# Editing a nanobody against a MazG domain

The surface this nanobody covers combines two helical stretches, a loop between them that carries a phenylalanine and a proline, and a segment near the N-terminus. It offers aromatic rings to pack against, along with several acidic side chains. The target is the NTP pyrophosphohydrolase MazG putative catalytic core domain-containing protein, possibly just one domain of it. Every structure and binding outcome here is computed, and none is measured.

Target sequence: MSDCSSDIRARRRSVEVGSVAVFPDAKADKDQARKILEEAAEAFGAWQRYASDVETGEGMGFPRHARVTGSFDDLADELADVVTACMNMACAIGIVDFTARMEECAKRNRTRGRM

Starting nanobody: QVQLQESGGGVVGPGGSLRLACAFSGRDVYPIAMAWFRQTPGEERDFVAAIHLPLEKTSYGDFVEGRFTITRDNAKNTVNLQMNFLKPEDTADYYCAALVVVPGGGLKEYWGQGTQVTVSS

Backbone model:
């Protein structure tokens, strides 16, 4: 019988991404590297807003409270932007199959006890 | 495919207790928040309690005044509402709601059919 758990934490073994579309004009330069930093900062800001909305607004109309839904969507979008920025740089420096790098990253994290 | 099923409603005297349960089911979808609302005829739904699962935060309507507790039973995909010190004004239909992350990453809300709580003197 398959596990019918609905707990998000029970699903944290992996996240499916698929192929990430890259921009045709991405170059391996300082601007592309800066874009990664910019998107990470925006993701952090989006998380802060989401957490704040959960803390302060949830009791004011849960299903009707568009603010939590909006900040969730914003966070999800910013996470996608971070991944896209990283893959633009990867492609620009010649990496078109990132699988081996992700496998090595997972190995390092397992060795460090993080996984 | 998502279903919410409430249970535990009934009739109780003033000062009594009831425990409501809401069972969530759905394949390949997961709730990020679950909540209880209540409604009396002719009025809008009132917020009772919510639990946000990833952040493990709870929230309660002002009228609860510490009398109700929302908890999650991870083993059973169930969210419970323990209601103590019930008053006649707590008489209402109690609805479970869930905010669910669907395939594709968006949020969608679902509602149960409700369970009646009657506090009679």
């Amino acid at each position: 019988m398959s596990d019918c758990s609905s707990d998000i934490r029970a699903r944290r073994r992996s996240v499916e991404v698929g192929s990430v579309a890259v921009f045709p004009d991405a170059k391996a330069d300082k601007d592309q590297a800066r874009k990664i930093l910019e998107e990470a900062a925006e993701a952090f800001g989006a998380w802060q807003r989401y957490a704040s909305d959960v803390e302060t607004g949830e009791g004011m109309g849960f299903p009707r409270h568009a603010r939590v839904t909006g900040s969730f969507d914003d966070l999800a979008d910013e996470l996608a932007d971070v991944v896209t920025a990283c893959m633009n740089m990867a492609c620009a420096i010649g990496i078109v199959d990132f699988t081996a790098r992700m496998e090595e990253c997972a190995k390092r994290n397992r060795t460090r006890g993080r996984m | 495919q998502v279903q919410l099923q409430e249970s535990g409603g009934g009739v109780v005297g003033p000062g009594g207790s009831l425990r409501l349960a809401c069972a969530f089911s759905g394949r390949d979808v997961y709730p990020i928040a679950m909540a209880w609302f209540r409604q009396t005829p002719g009025e809008e739904r009132d917020f009772v309690a919510a639990i946000h699962l990833p952040l493990e935060k709870t929230s309660y309507g002002d009228f609860v005044e510490g009398r109700f507790t929302i908890t999650r039973d991870n083993a059973k995909n169930t969210v419970n509402l323990q209601m103590n010190f019930l008053k006649p004004e707590d008489t209402a239909d109690y609805y479970c709601a869930a905010l669910v992350v669907v395939p594709g990453g968006g949020l969608k809300e679902y509602w149960g059919q409700g369970t009646q709580v009657t506090v009679s003197s």

Numbering runs sequentially along each chain, without an antibody scheme. At the start, the binder's CDR1, CDR3 and framework surround target Phe62 and Pro63, CDR2 lies along the helix from target Tyr50 to Glu55, and CDR1 and CDR3 share target Phe72. Each step edits the parent sequence, meaning the best design so far, and is compared with it.

Step 1. Under Y30I/A33I/P54G/E109L, predicted binding is worse. In the parent, these binder positions touch target Ser5, Phe62, Ile8 and Pro63, respectively. The variant has no reliable pose, so its contacts cannot explain the loss, and the edits are dropped.

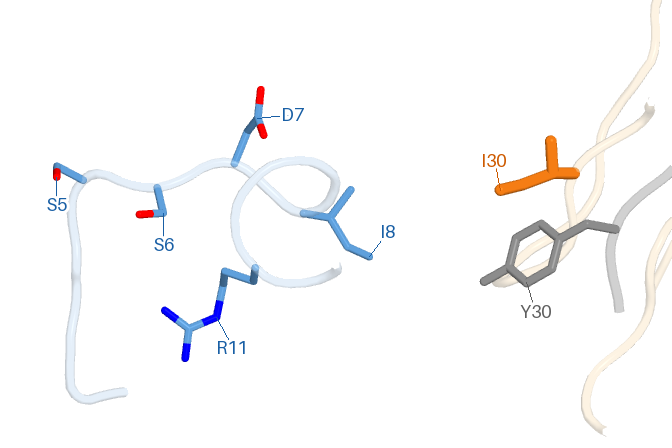
Y30I near target Ser5 and Ile8, with the old side chain gray, the new one orange and target residues blue. Only one of the repeated predictions is pictured each time, with dashes for its possible hydrogen bonds; a bond that most other predictions lack is treated as absent in the text.

Step 2. Here's what P31K does to this binder: it lowers predicted affinity. Pro31 in CDR1 only grazes target Ile8, and the lysine variant cannot be placed with confidence. Proline may matter for holding the loop's shape, and it stays.

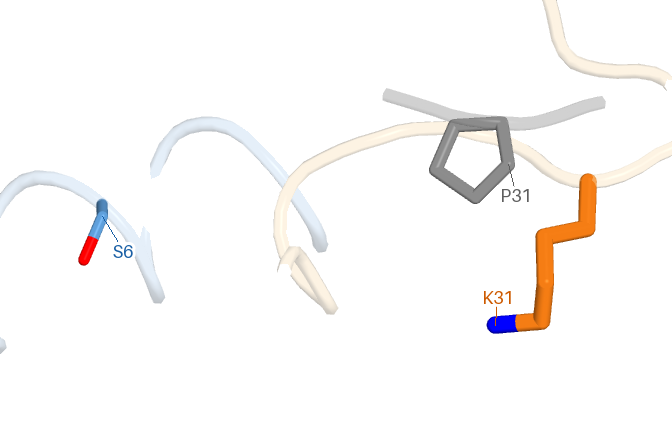
P31K beside target Ser6.

Step 3. Let's talk about L107F. It leaves predicted binding about the same. Leucine and phenylalanine at this CDR3 position both rest against target Thr69 and Phe72. Binder Ser59 picks up target Met60, and binder Gly106 makes a backbone hydrogen bond to target Asp73, without a clear benefit. The parent keeps leucine.

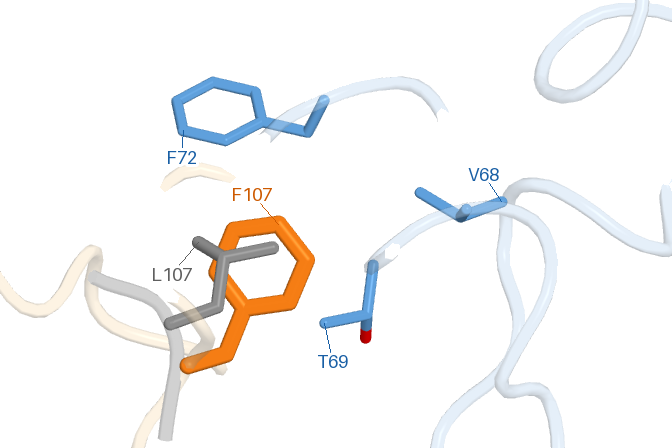
L107F with target Val68, Thr69 and Phe72.

Step 4. According to the prediction, Y30E/I32S/L55K/L107I makes the binder far worse at holding the target. Binder Ile32 and Leu55 had covered target Phe72 and the Ala51/Val54 patch, where polar replacements are plausibly a poor match. With no dependable pose and several edits at once, that remains a guess. None is kept.

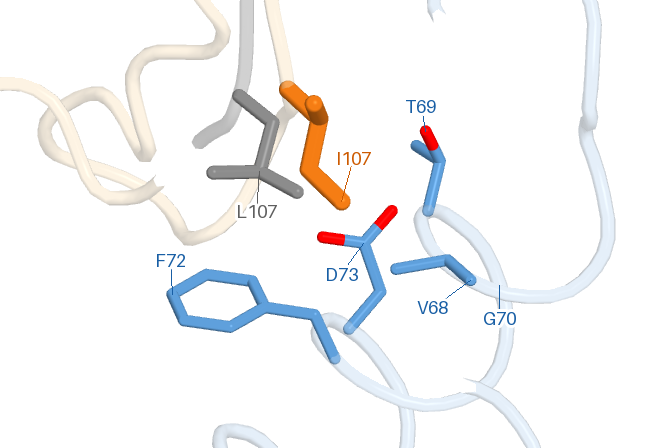
L107I near target Thr69 and Phe72, with the variant laid onto the earlier design's pose.

Step 5. After L99N, the binder is expected to gain affinity over the parent. This CDR3 position packs against target Phe62 with either side chain, so the contacts do not explain the gain. A polar amide may suit the exposed backbone of the target loop better than leucine does. L99N joins the parent sequence.

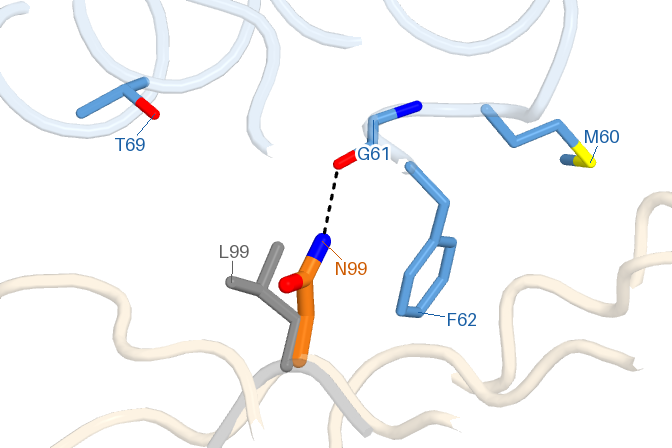
L99N among target Met60, Gly61 and Phe62.

Step 6. The likely effect of I32F/H52N/L55Y/N99D is that binding gets much weaker. The edits replace the binder's His52, which hydrogen-bonds to target Tyr50, put larger rings where it meets target Phe72 and Trp47, and add a charge beside target Phe62. No trustworthy pose emerges to separate these effects, and the parent stands.

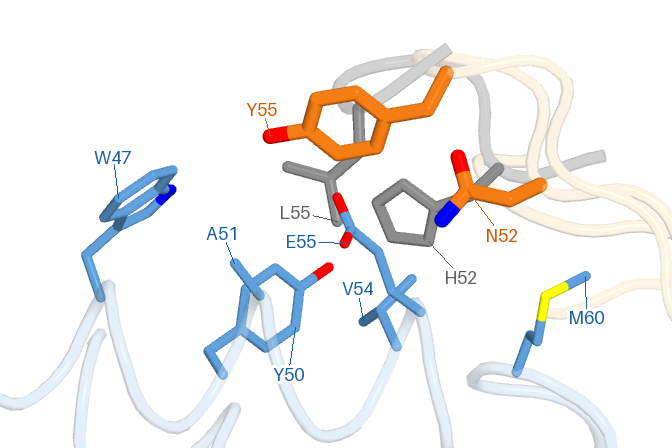
H52N and L55Y along target Trp47, Tyr50, Ala51 and Val54.

Step 7. Under V29I/H52Q/L55V/L107W, predicted binding is far worse. Binder Val29 only brushes target Arg12, while Leu107 leans on target Phe72. As in step 6, both His52 and Leu55 are replaced and the pose is unresolved. That casts suspicion on this CDR2 pair without isolating either residue. The edits are discarded.

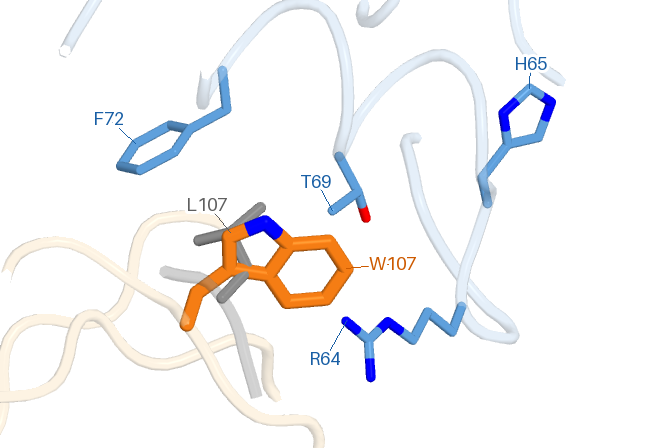
L107W near target Thr69 and Phe72, with the variant laid onto the earlier design's pose.

Step 8. Here's what P54A/T58I/V101P/G105R does to this binder: it raises predicted affinity greatly. In CDR3, Gly105 hardly reached the target, whereas Arg105 forms salt bridges with target Asp73 and Asp77. Binder Pro101 takes over valine's contact with target Phe72, and CDR2's Ala54 and Ile58 make little or no contact. The pose shifts, adding hydrogen bonds from binder Ser59 to the target's Glu58 backbone and from the binder's Gly106 backbone to target Asp73. Charge pairing is an attractive explanation, but no edit is isolated. All four enter the parent sequence.

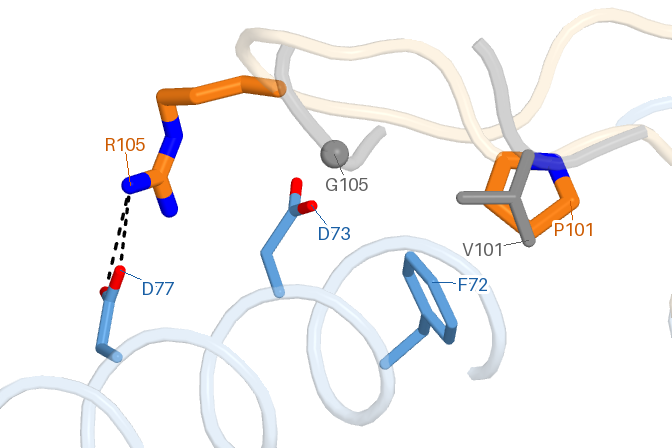
G105R and V101P with target Phe72, Asp73 and Asp77, the old binder laid onto the new pose.

Step 9. Let's talk about Y30I/A33I/N99L/R105G. It hurts predicted binding. In the current parent, binder Tyr30 and Asn99 hydrogen-bond to the backbone of target Ala10 and Gly61, respectively, which isoleucine and leucine side chains cannot do. The Arg105 salt bridges also vanish, Ile33 reaches target Met60, and the pose moves. Any of these could contribute, and the parent is retained.

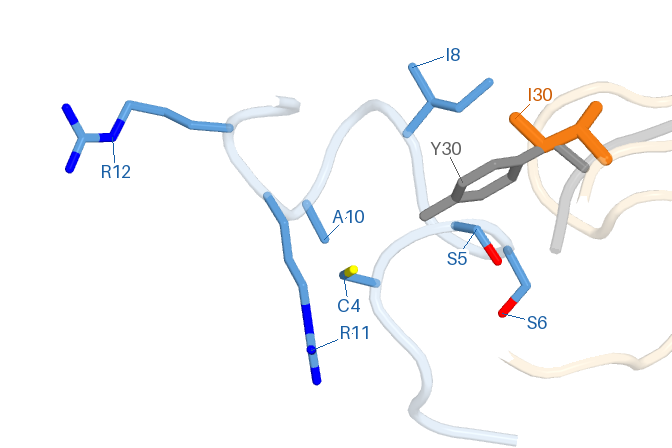
Y30I near target Ala10, Arg11 and Arg12.

Step 10. According to the prediction, H52Y makes the binder far worse at holding the target. Histidine both packs against target Tyr50 and hydrogen-bonds to it. Tyrosine does neither, touching target Val54 and Val68 in a shifted pose. The longer ring probably cannot fit the same spot, so His52 stays.

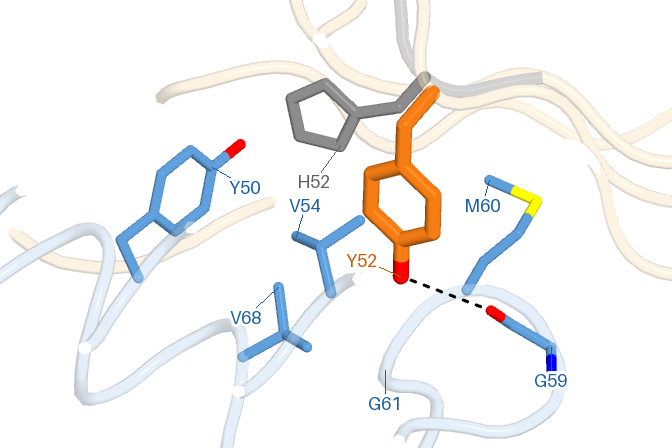
H52Y among target Tyr50, Val54 and Val68.

Step 11. After A33D/A54S/A98L/N99L, the binder is expected to lose a great deal of affinity. Binder positions 33, 98 and 99 all lose or loosen their contact with target Phe62 as the pose changes, and the bond to target Gly61 disappears. Binder Ser54 gains a hydrogen bond to target Tyr50, but disruption around Phe62 seems to outweigh it. Nothing is carried forward.

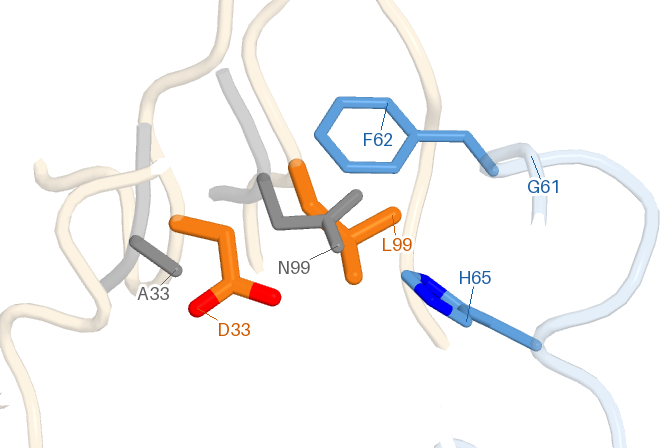
N99L and A33D near target Gly61, Phe62 and His65.

Step 12. The likely effect of S59I is that binding gets weaker. Isoleucine at this CDR2 position packs against target Gly59 and Met60, but lacks the hydroxyl that bonded to the target's Glu58 backbone, and the pose shifts. A small polar side chain appears to suit this loop edge better, and serine remains.

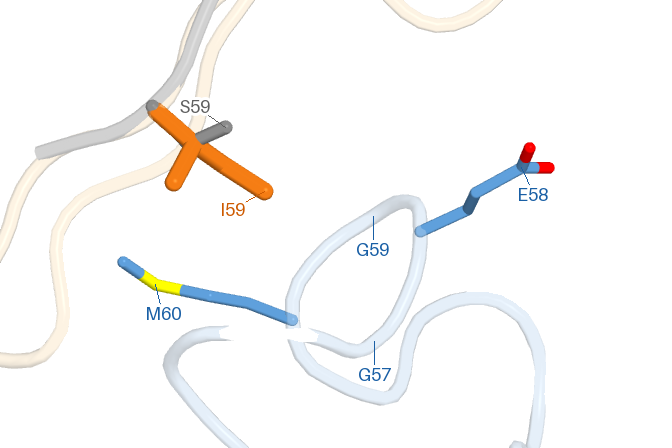
S59I beside target Glu58, Gly59 and Met60.

Step 13. Under A33I, predicted binding is worse. The larger CDR1 side chain keeps target Phe62 and adds Met60, yet binder Ser59 and Asn99 lose their hydrogen bonds to the same loop. The bulk probably nudges the loop out of register, so alanine stays. Since this edit hurts by itself, step 9 cannot be read simply as the cost of losing arginine.

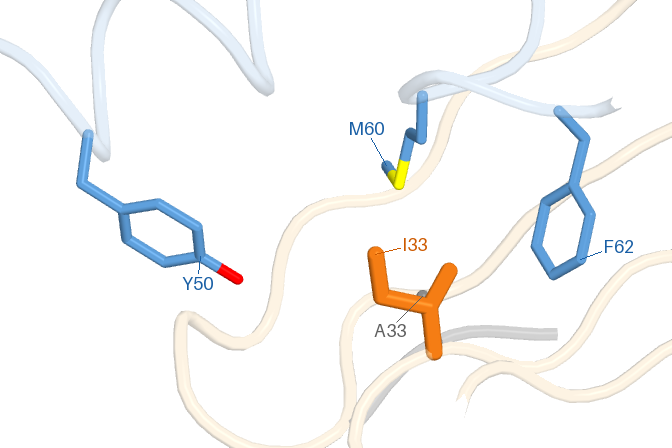
A33I with target Met60 and Phe62.

Step 14. Here's what I32A/A33S/R105K/E109L does to this binder: it lowers predicted affinity sharply. Binder Ala32 no longer reaches target Phe72, although Ser33 still meets target Phe62. Binder Lys105 touches target Asp73 without arginine's salt bridges, despite having the same charge, and Leu109 gives up glutamate's hydrogen bond to the target's Arg64 backbone. The blame cannot be divided, and the set is dropped.

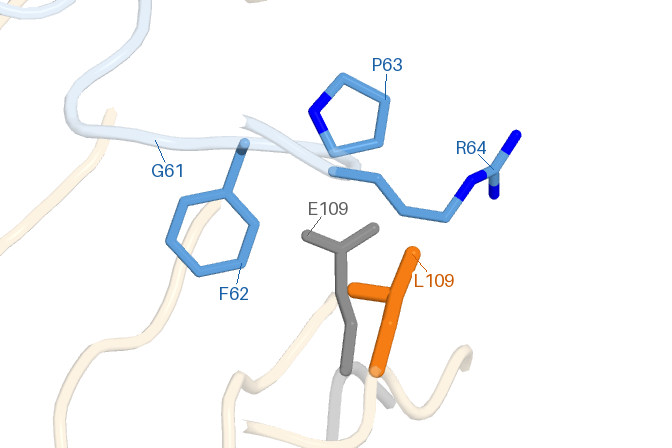
E109L beside target Phe62, Pro63 and Arg64.

Step 15. Let's talk about D28K/K57P/N99D/R105L. It badly hurts predicted binding. Binder position 28 has no stable contact either way. Pro57 and Leu105 remove the binder's salt bridges to target Glu55, Asp73 and Asp77. Binder Asp99 stays against target Phe62 but loses the bond to Gly61, perhaps because it lacks asparagine's hydrogen donor. These combined losses could explain the result, and the parent stands.

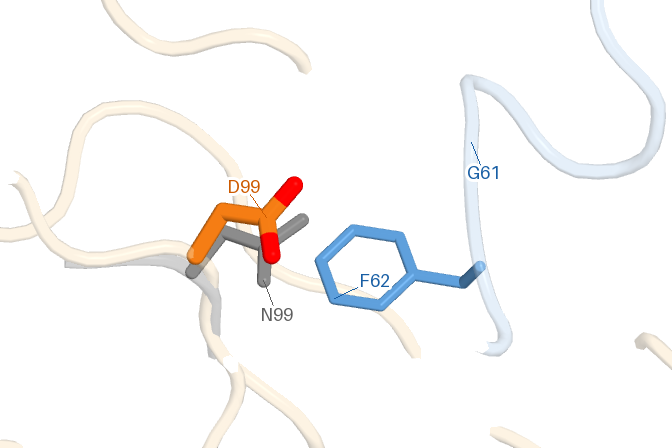
N99D next to target Gly61 and Phe62.

Step 16. According to the prediction, L55T makes the binder far worse at holding the target. Leucine in CDR2 spans target Trp47, Tyr50, Ala51 and Val54, while the shorter, more polar threonine only skims Val54. Binder Ile32 also loses target Phe72. The helix face seems to need leucine's nonpolar reach, and Leu55 is kept.

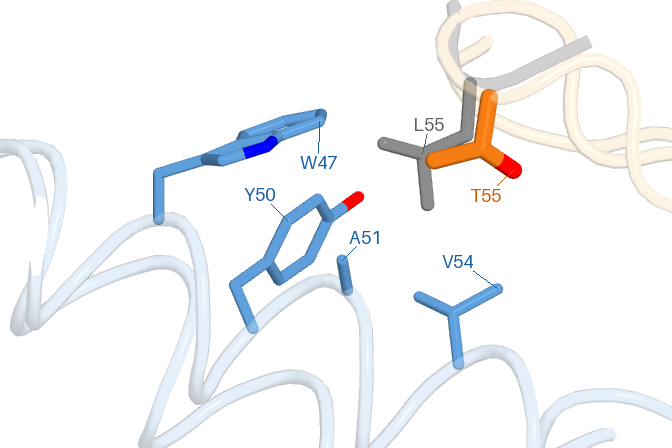
L55T facing target Trp47, Tyr50, Ala51 and Val54.

Step 17. After Y30W, the binder is expected to roughly match the parent in affinity. Tryptophan in CDR1 keeps the packing on target Arg12 and adds Ile8, but gives up the hydrogen bond to the target's Ala10 backbone. Binder Ser59 also loses its bond. Gains and losses may cancel, and tyrosine stays.

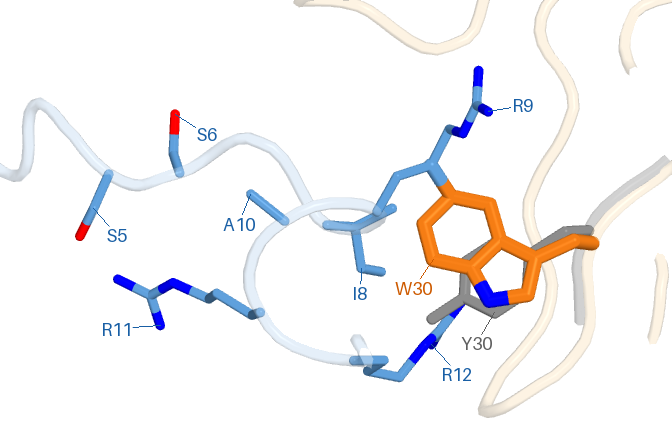
Y30W near target Ile8, Ala10 and Arg12.

Step 18. The likely effect of P101F is that binding gets much weaker. Both side chains touch target Phe72, but with phenylalanine, binder Asn99 loses its bond to target Gly61 and Arg105 stops packing on target Asp73. Binder Lys108 also comes near the like-charged target Arg64. The big ring may distort CDR3 where compact valine and proline fit, so proline remains.

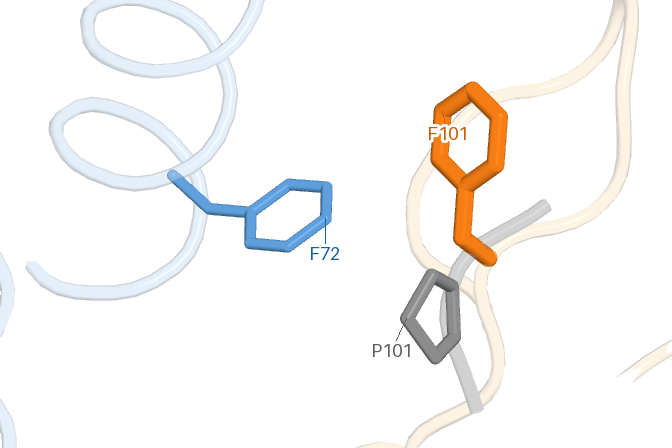
P101F against target Phe72.

Step 19. Under A35V, predicted binding is worse. Valine in CDR1 still touches target Phe62, but the pose moves. The binder gains packing around target Phe62 and Pro63 while losing contacts with target Arg12, Met60 and Ala51. Even this small enlargement seems to crowd the ring's pocket, and alanine is retained.

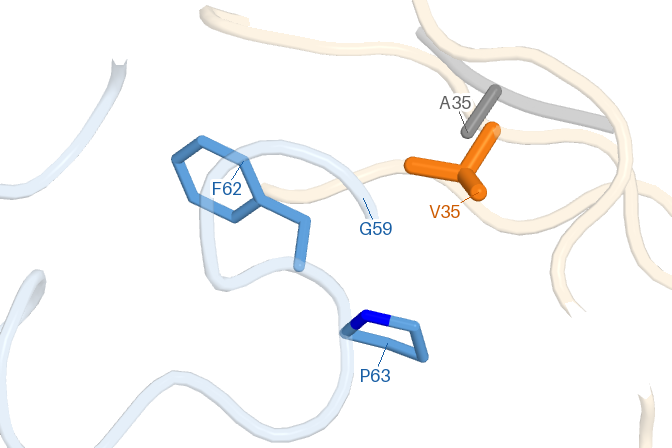
A35V near target Phe62 and Pro63.

The best design overall comes from step 8 and carries P54A/T58I/L99N/V101P/G105R. It is predicted to bind far better than the start, with moderate confidence in the modelled interface.

Final sequence: QVQLQESGGGVVGPGGSLRLACAFSGRDVYPIAMAWFRQTPGEERDFVAAIHLALEKISYGDFVEGRFTITRDNAKNTVNLQMNFLKPEDTADYYCAANVPVPGRGLKEYWGQGTQVTVSS

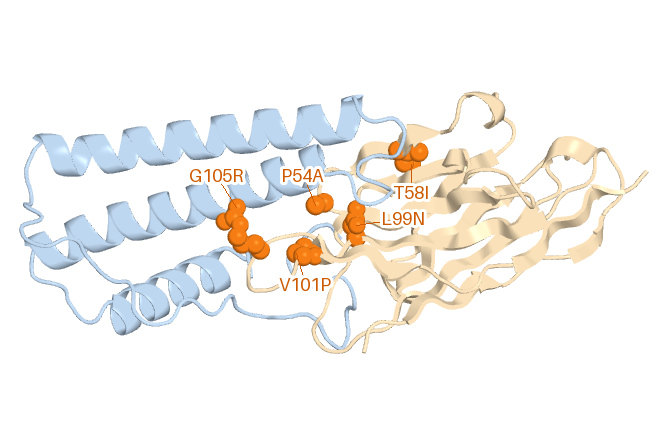
The final complex, with the target pale blue, the binder pale orange and side chains that differ from the start as orange spheres.

So what does this target want? The predictions favor a snug pocket for its Phe62, with small alanines at binder positions 33 and 35 and Phe37 alongside. Around that loop they favor polar side chains that bond to backbone, notably binder Ser59 and Asn99. On the helix bearing target Tyr50, they favor binder His52 for its hydrogen bond and Leu55 for nonpolar coverage.

Target Phe72 is covered by binder Ile32, a compact residue at 101, and leucine or phenylalanine at 107. Binder Arg105 pairs with target Asp73 and Asp77, Lys57 with target Glu55, and Glu109 with the target's Arg64 backbone, though none of these is tested alone. Binder position 30 accepts tyrosine or tryptophan.

The predictions argue against enlarging binder positions 33, 35, 52 or 101, putting a short polar residue at 55, swapping Pro31 for lysine, or trading Ser59's hydrogen bond for nonpolar bulk.